Designing a minibinder against an ABC-type transport auxiliary lipoprotein

The target is the ABC-type transport auxiliary lipoprotein component domain-containing protein from Pseudomonadota.

Target sequence: MLNKKYKTPSFALFPRRTISRLTLLSMLIGLTACSSSPTPNYYTLTPKITPLISATNIRMIEVLPVGLPDRLNRIPMVLQEISGKSNVLDNERWTSILASELRDGLSAGLQQKLGAVDRYNSGVRGSGVSYRIATDFSHFDIVDQPSTNLLMGPIDRKIEVAVAWTIKPDNPSRALTQMNTQNLQLSCRMTFTDIVATDGNKIQAIVDASRQSLNQVINAVAASVVAVESKTKVNRPDVVCF

Starting binder: DNKYERAARQLFRIYAQAADGDRRLRREFRRLLERFLRELRRRRRRGASREDLERLFFAFARRIFEAAQRWANQ

Every structure and effect described here is predicted, and none rests on a binding measurement.

Trial 1. What happens with the swap E54Y, in the binder's third helix?

Prediction: Binding is predicted to be much weaker. The glutamate hydrogen-bonds to the backbone of target G126, whereas tyrosine lies against target M60, V124, R125 and G126 without that bond. Binder F58 also loses touch with G126. The added surface seems a poor substitute for a polar anchor on this loop. The starting design remains the reference, the best design so far, on which the next trial builds.

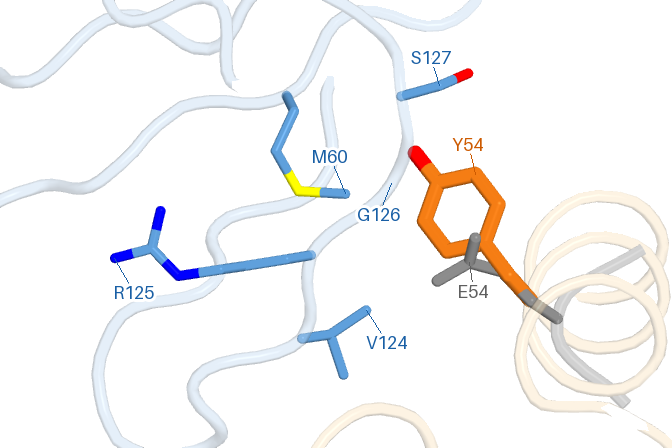
E54Y, with the old side chain in gray, the new one in orange, and target M60, V124, R125 and G126 in blue. Each close-up shows one of several predicted models, with close polar atoms joined by dashes; the text follows the consensus of the predictions, so the two can differ.

Trial 2. How does the binder fare with F29L in helix 2, plus R62P and A68I in helix 3?

Prediction: It comes out far behind in the prediction. Binder P62 and I68 settle against target I58 and I49, respectively, which their predecessors only grazed, and position 29 has no lasting contact either way. However, binder E54 loses its hydrogen bond and F58 leaves target I58. Proline may distort the helix, though its effect is not isolated.

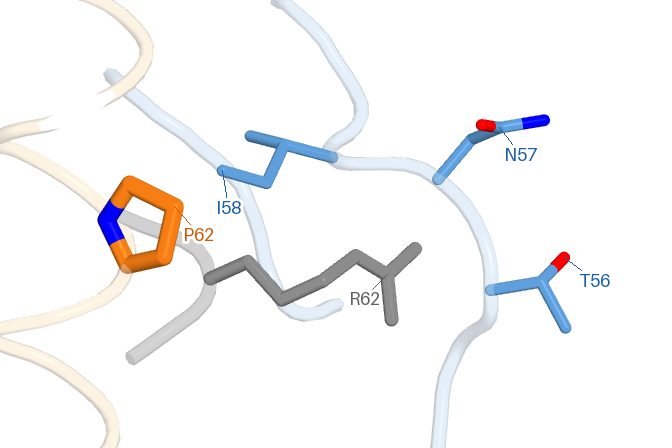
R62P beside target T56, N57 and I58.

Trial 3. What do Q17N and A18G in helix 1 do alongside L32F in helix 2?

Prediction: Predicted binding is essentially unchanged. The shorter asparagine gives up target T46. Glycine loses alanine's packing against target I49 but keeps the backbone-to-backbone hydrogen bond to it. Binder I14 gains target Q112, while position 32 makes no steady contact. The gains and losses may cancel, and the reference stays.

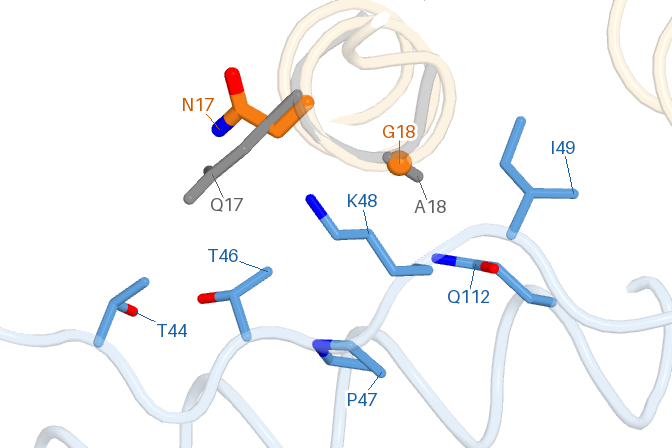
A18G and Q17N near target T46, K48, I49 and Q112.

Trial 4. What follows from combining F29Y in helix 2 with F58M and F65D in helix 3?

Prediction: The predicted effect is strongly negative. The variant cannot be placed reliably on the target, so only the old contacts offer clues. Binder F58 rested on target I58, M60 and G126, and binder F65 on target I58, G115 and A116. Burying a charged aspartate against this largely nonpolar patch is probably costly, but any of the swaps could contribute.

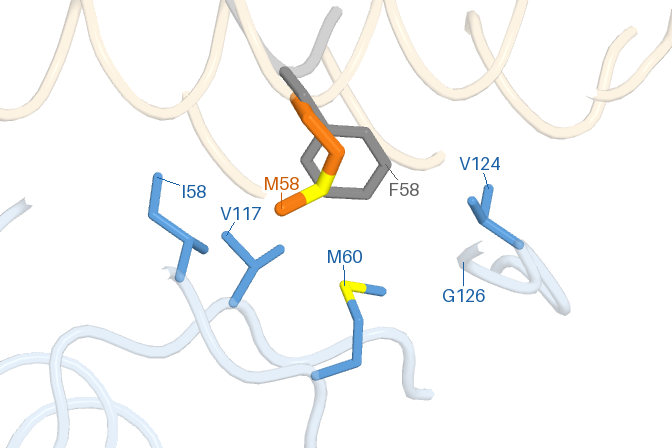
F58M with target I58, M60, V117, V124 and G126.

Trial 5. How does Q17H, alone in helix 1, compare with the reference?

Prediction: The two finish about level in silico. Histidine leans on target T46 just as glutamine does, which suggests that this contact does not depend on glutamine's particular chemistry. The swap is not kept.

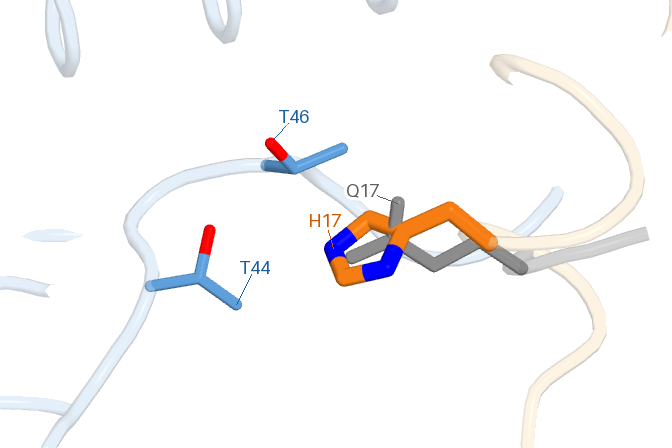
Q17H next to target T44 and T46.

Trial 6. What is the effect of Y15E in helix 1?

Prediction: Predicted binding is reduced. The tyrosine lay against Q112 on a target helix, and glutamate instead hydrogen-bonds to neighboring Q111. Other contacts appear, including a bond from binder Q10 to the backbone of target D118, without making up the difference. A broad ring seems to serve this site better than a small charged group.

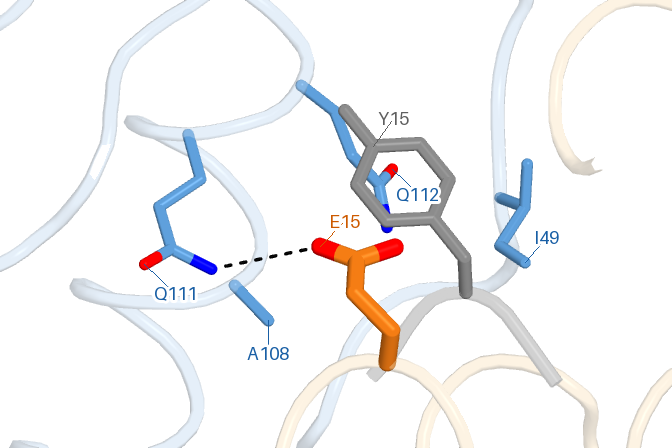
Y15E near target I49, Q111 and Q112.

Trial 7. Where does F58L, in helix 3, leave the design?

Prediction: It underperforms the reference in silico. Phenylalanine spans target I58, M60 and G126, while leucine retains only I58. Both side chains are hydrophobic, so the loss probably reflects the reach and flat shape of the ring.

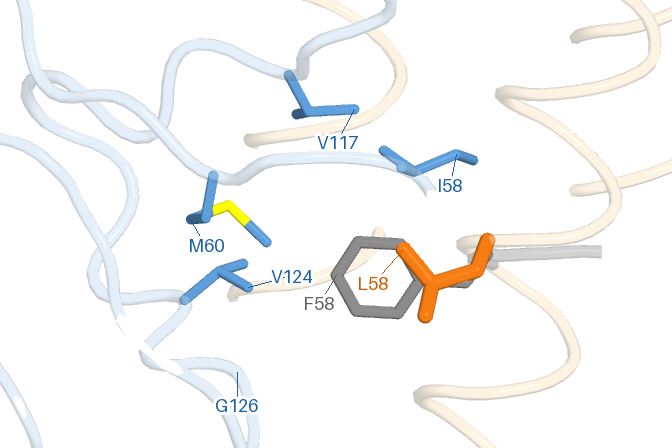
F58L with target I58, M60 and G126.

Trial 8. What does I14V do in helix 1?

Prediction: Predicted binding is improved. Valine sits on target A108, as isoleucine did, so the contacts do not explain the gain. A side chain shorter by one carbon may fit more easily against the target helix, but that is conjecture. The I14V design becomes the reference.

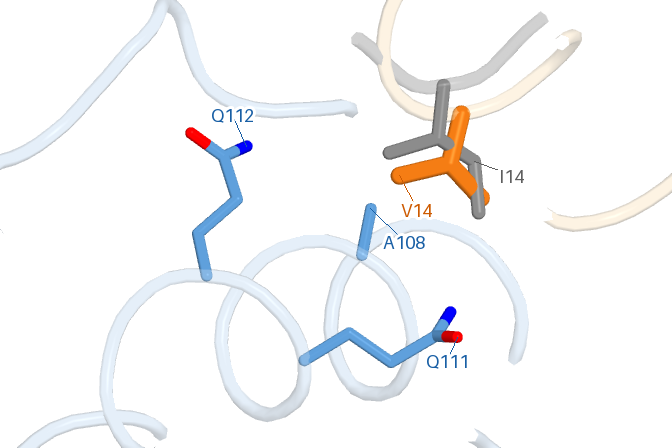
I14V facing target A108, Q111 and Q112.

Trial 9. What comes of R6K in helix 1 together with E54T and F57K in helix 3?

Prediction: Predicted binding is greatly reduced, and no trustworthy arrangement of the complex emerges. In the reference, binder R6 and E54 hydrogen-bond to the backbones of target S122 and G126, respectively, and binder F57 covers target V117 and V124. Changing both polar anchors while offering a charge to those valines plausibly undoes the hold on this region, though the blame cannot be apportioned.

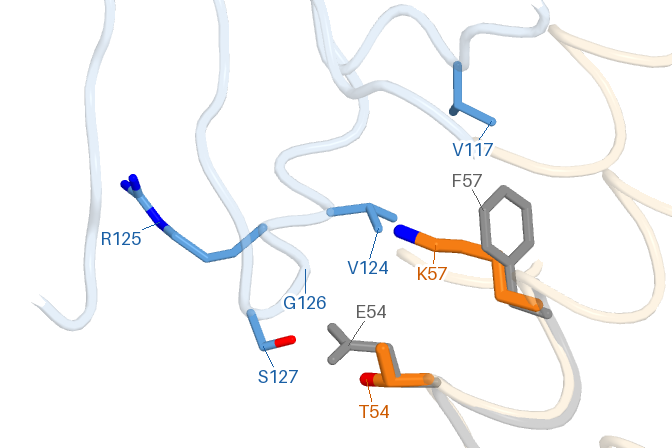
E54T and F57K, with the variant laid onto the earlier design's pose, near target V117, V124 and G126.

Trial 10. How do L11Y and Y15F in helix 1 work out with Q69E in helix 3?

Prediction: The combination comes out ahead in the prediction. Leucine only brushed target Q111, whereas the larger tyrosine rests against both Q111 and V117. Binder F15 keeps a ring on target Q112, although the tyrosine's contact with target I49 is gone. At binder position 69, packing and a backbone hydrogen bond with target L52 give way to a hydrogen bond with target S54.

Elsewhere, binder K3 gains a bond to the backbone of target G123, and binder F58 reaches target V117, while contacts with target T46 and A116 lapse. Better filling at position 11 is a reasonable explanation, but the credit belongs to the set. All three swaps join the reference.

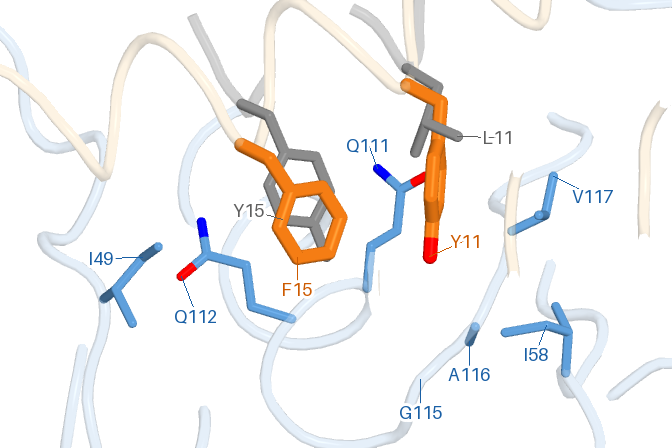
Y15F and L11Y with target I49, Q111, Q112 and V117.

Trial 11. What changes with A18V in helix 1?

Prediction: The predicted effect is about neutral. Alanine touches target K48 and I49, and valine meets target Q112 instead. Binder Q17 regains target T46, but binder Y11 slips off target Q111 and binder F65 off target I58. Contacts seem to be redistributed with no net benefit, and the reference keeps alanine.

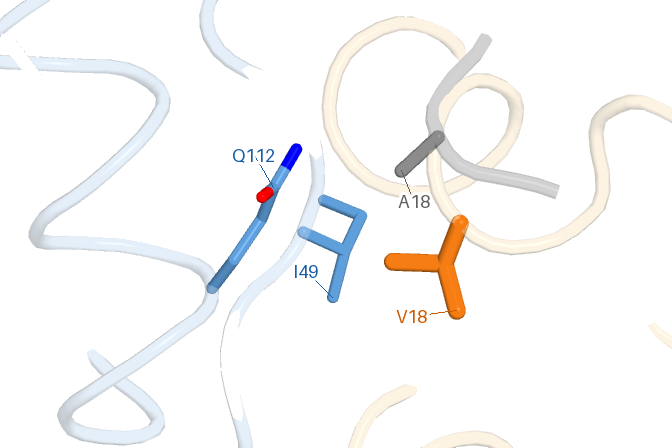
A18V, with the old binder laid onto the new pose, near target I49 and Q112.

Trial 12. What if helix 1 takes K3R, F15L and A18M at once?

Prediction: Predicted binding is weaker. Arginine preserves the bond to the backbone of target G123, and methionine stretches across target P47, I49, A108 and Q112. Leucine, however, hardly reaches target Q112, and binder F58 loses target V117. As with Y15E, removing the ring at position 15 may be the cost, although the bulkier residue at 18 could share in it.

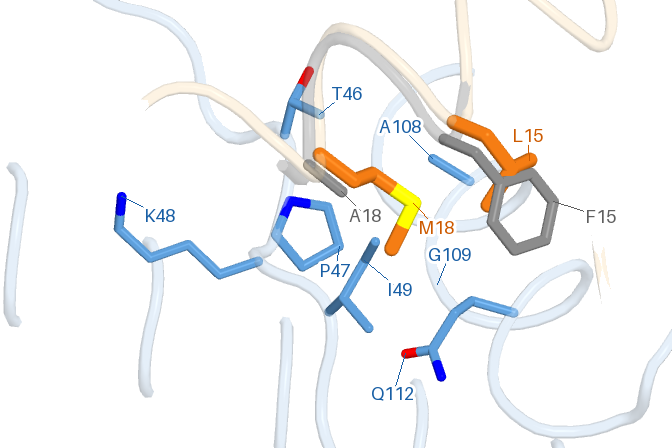
A18M and F15L among target P47, I49, A108 and Q112.

Trial 13. How does the design respond to Q17L in helix 1, D20R in the following loop and E54Q in helix 3?

Prediction: The predicted effect is negative. Leucine and arginine add packing against target T46 and K48, respectively. Glutamine still touches target G126 but lacks glutamate's hydrogen bond, and the bond from binder K3 to target G123 also disappears. The result echoes E54Y, suggesting that bonds to this loop's backbone matter more than the extra packing.

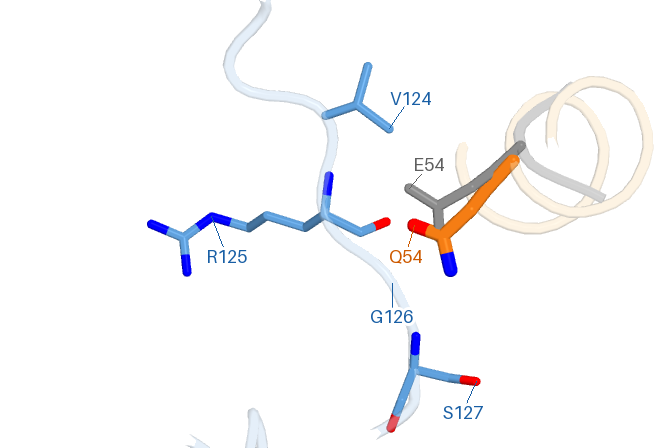
E54Q beside target V124, R125, G126 and S127.

Trial 14. What does the loop swap D20G do by itself?

Prediction: Predicted binding stays about the same. Neither aspartate nor glycine engages the target steadily, and binder V14 loses its contact with target Q111 at no evident cost. The reference is retained.

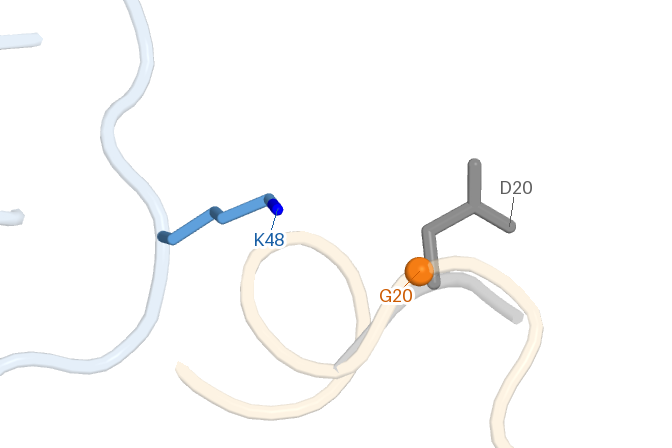
D20G near target K48.

Trial 15. What results from F15Y in helix 1 with E54V and E69N in helix 3?

Prediction: The variant underperforms by a wide margin in silico. Tyrosine stays on target Q112, and asparagine trades the bond to target S54 for one to the backbone of L52, resembling earlier references. Valine cannot hydrogen-bond through its side chain and merely skims target R125, while binder K3 again loses its bond to target G123. Given the other swaps at position 54, E54V is the likeliest cause, though it is not tested alone.

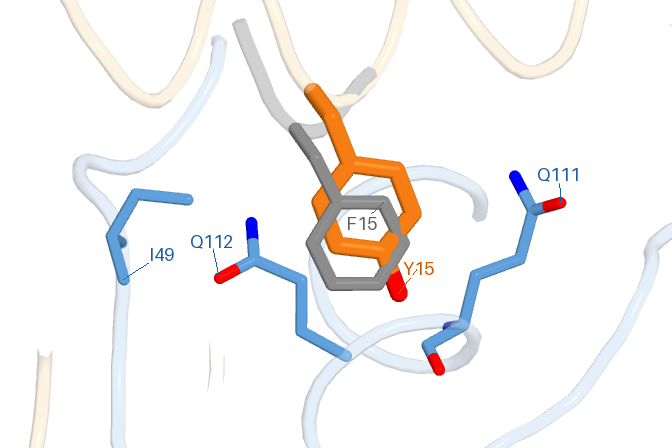
F15Y with target I49, Q111 and Q112.

Trial 16. How do Y11L, V14I and A18G, all in helix 1, compare with the reference?

Prediction: They come out behind in the prediction. Two of the swaps restore starting residues: leucine loses target V117 and nearly loses Q111, and isoleucine keeps target A108 but not Q111 or Q112. Glycine forms a backbone-to-backbone hydrogen bond with target I49. Farther off, binder E69 loses its bond to target S54, and binder F65 shifts from target L52 and A55 toward A116. The cost may therefore be spread across both contacting helices.

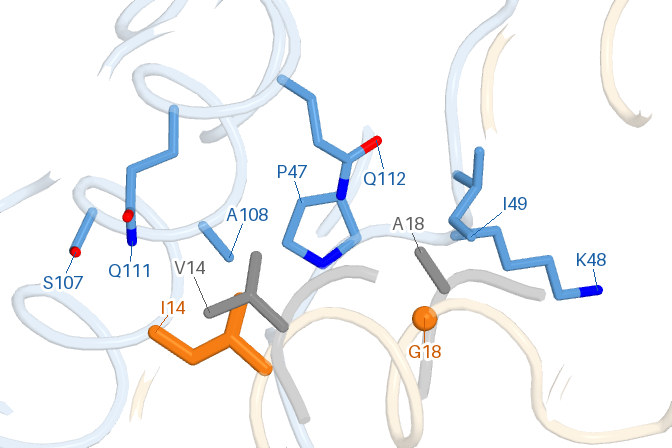
A18G and V14I near target I49, A108, Q111 and Q112.

Trial 17. What happens with A18G on its own?

Prediction: It outperforms the reference in silico. The reference's alanine touches target K48 and I49 but lacks the backbone hydrogen bond to I49 seen in the starting design. Glycine restores that bond, perhaps because having no side chain lets the backbones approach. Binder F15 also gains target Q111, and binder Q17 regains target T46.

The swap is kept. It also suggests that the loss in trial 16 came from reverting positions 11 and 14, and it shows how a useful swap can be hidden by its companions.

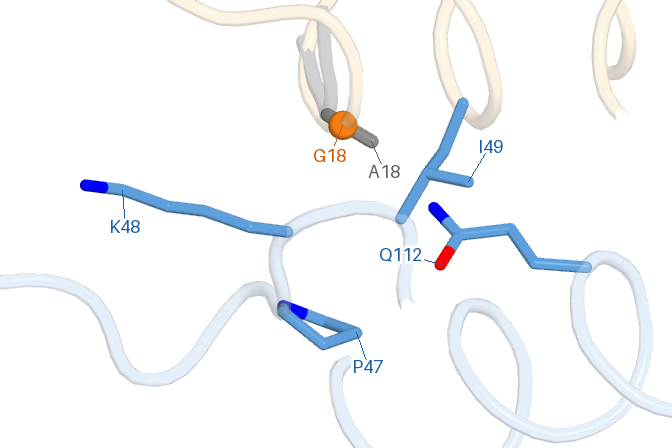
A18G beside target P47, K48, I49 and Q112.

The best design overall carries L11Y, I14V, Y15F, A18G and Q69E. Its predicted binding is much stronger than that of the starting design, and its interface is modelled with confidence.

Final binder: DNKYERAARQYFRVFAQGADGDRRLRREFRRLLERFLRELRRRRRRGASREDLERLFFAFARRIFEAAERWANQ

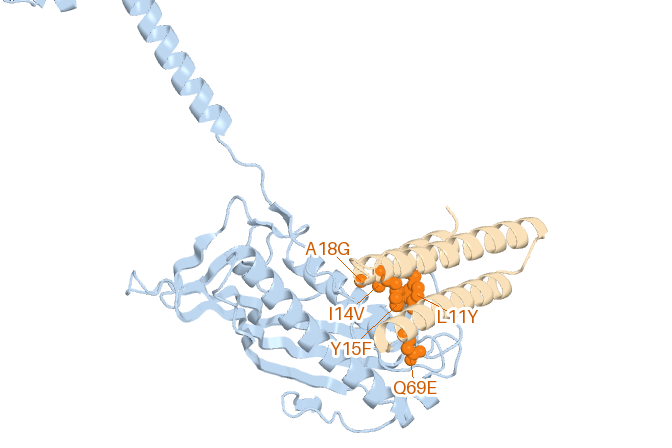
The whole final complex, with the target in pale blue, the binder in pale orange, and side chains that differ from the start as orange spheres.

What does this target want from a binder? The predictions favor aromatic side chains along helix 3, laid over a largely nonpolar surface. Binder F57 and F58 cover target V117 and V124, with F58 extending to target I58 and M60. Binder F65 lies against target L52, A55, L114 and G115, and binder W71 joins F29 of helix 2 on target I49. Of these rings, only F58 is tested alone, and it outperforms leucine in silico.

On helix 1, the predictions favor a pattern of large and small residues: tyrosine at 11 reaching target V117, valine at 14 against target A108, a ring at 15 over target Q111 and Q112, and glycine at 18 bonding to the backbone of target I49. Around this packing they favor polar anchors, above all binder E54 to the backbone of target G126, with less direct evidence for binder K3 to target G123 and binder E69 to target S54. Binder positions 17 and 20 appear more tolerant, accepting histidine and glycine, respectively.

The predictions disfavor replacing binder E54 or removing the rings at 15 and 58. On the evidence of combined swaps only, they also disfavor charges at 57 or 65 and proline within helix 3. Extra contact is no guarantee of stronger predicted binding, especially when it costs a hydrogen bond to the backbone of the target's G123 to G126 loop.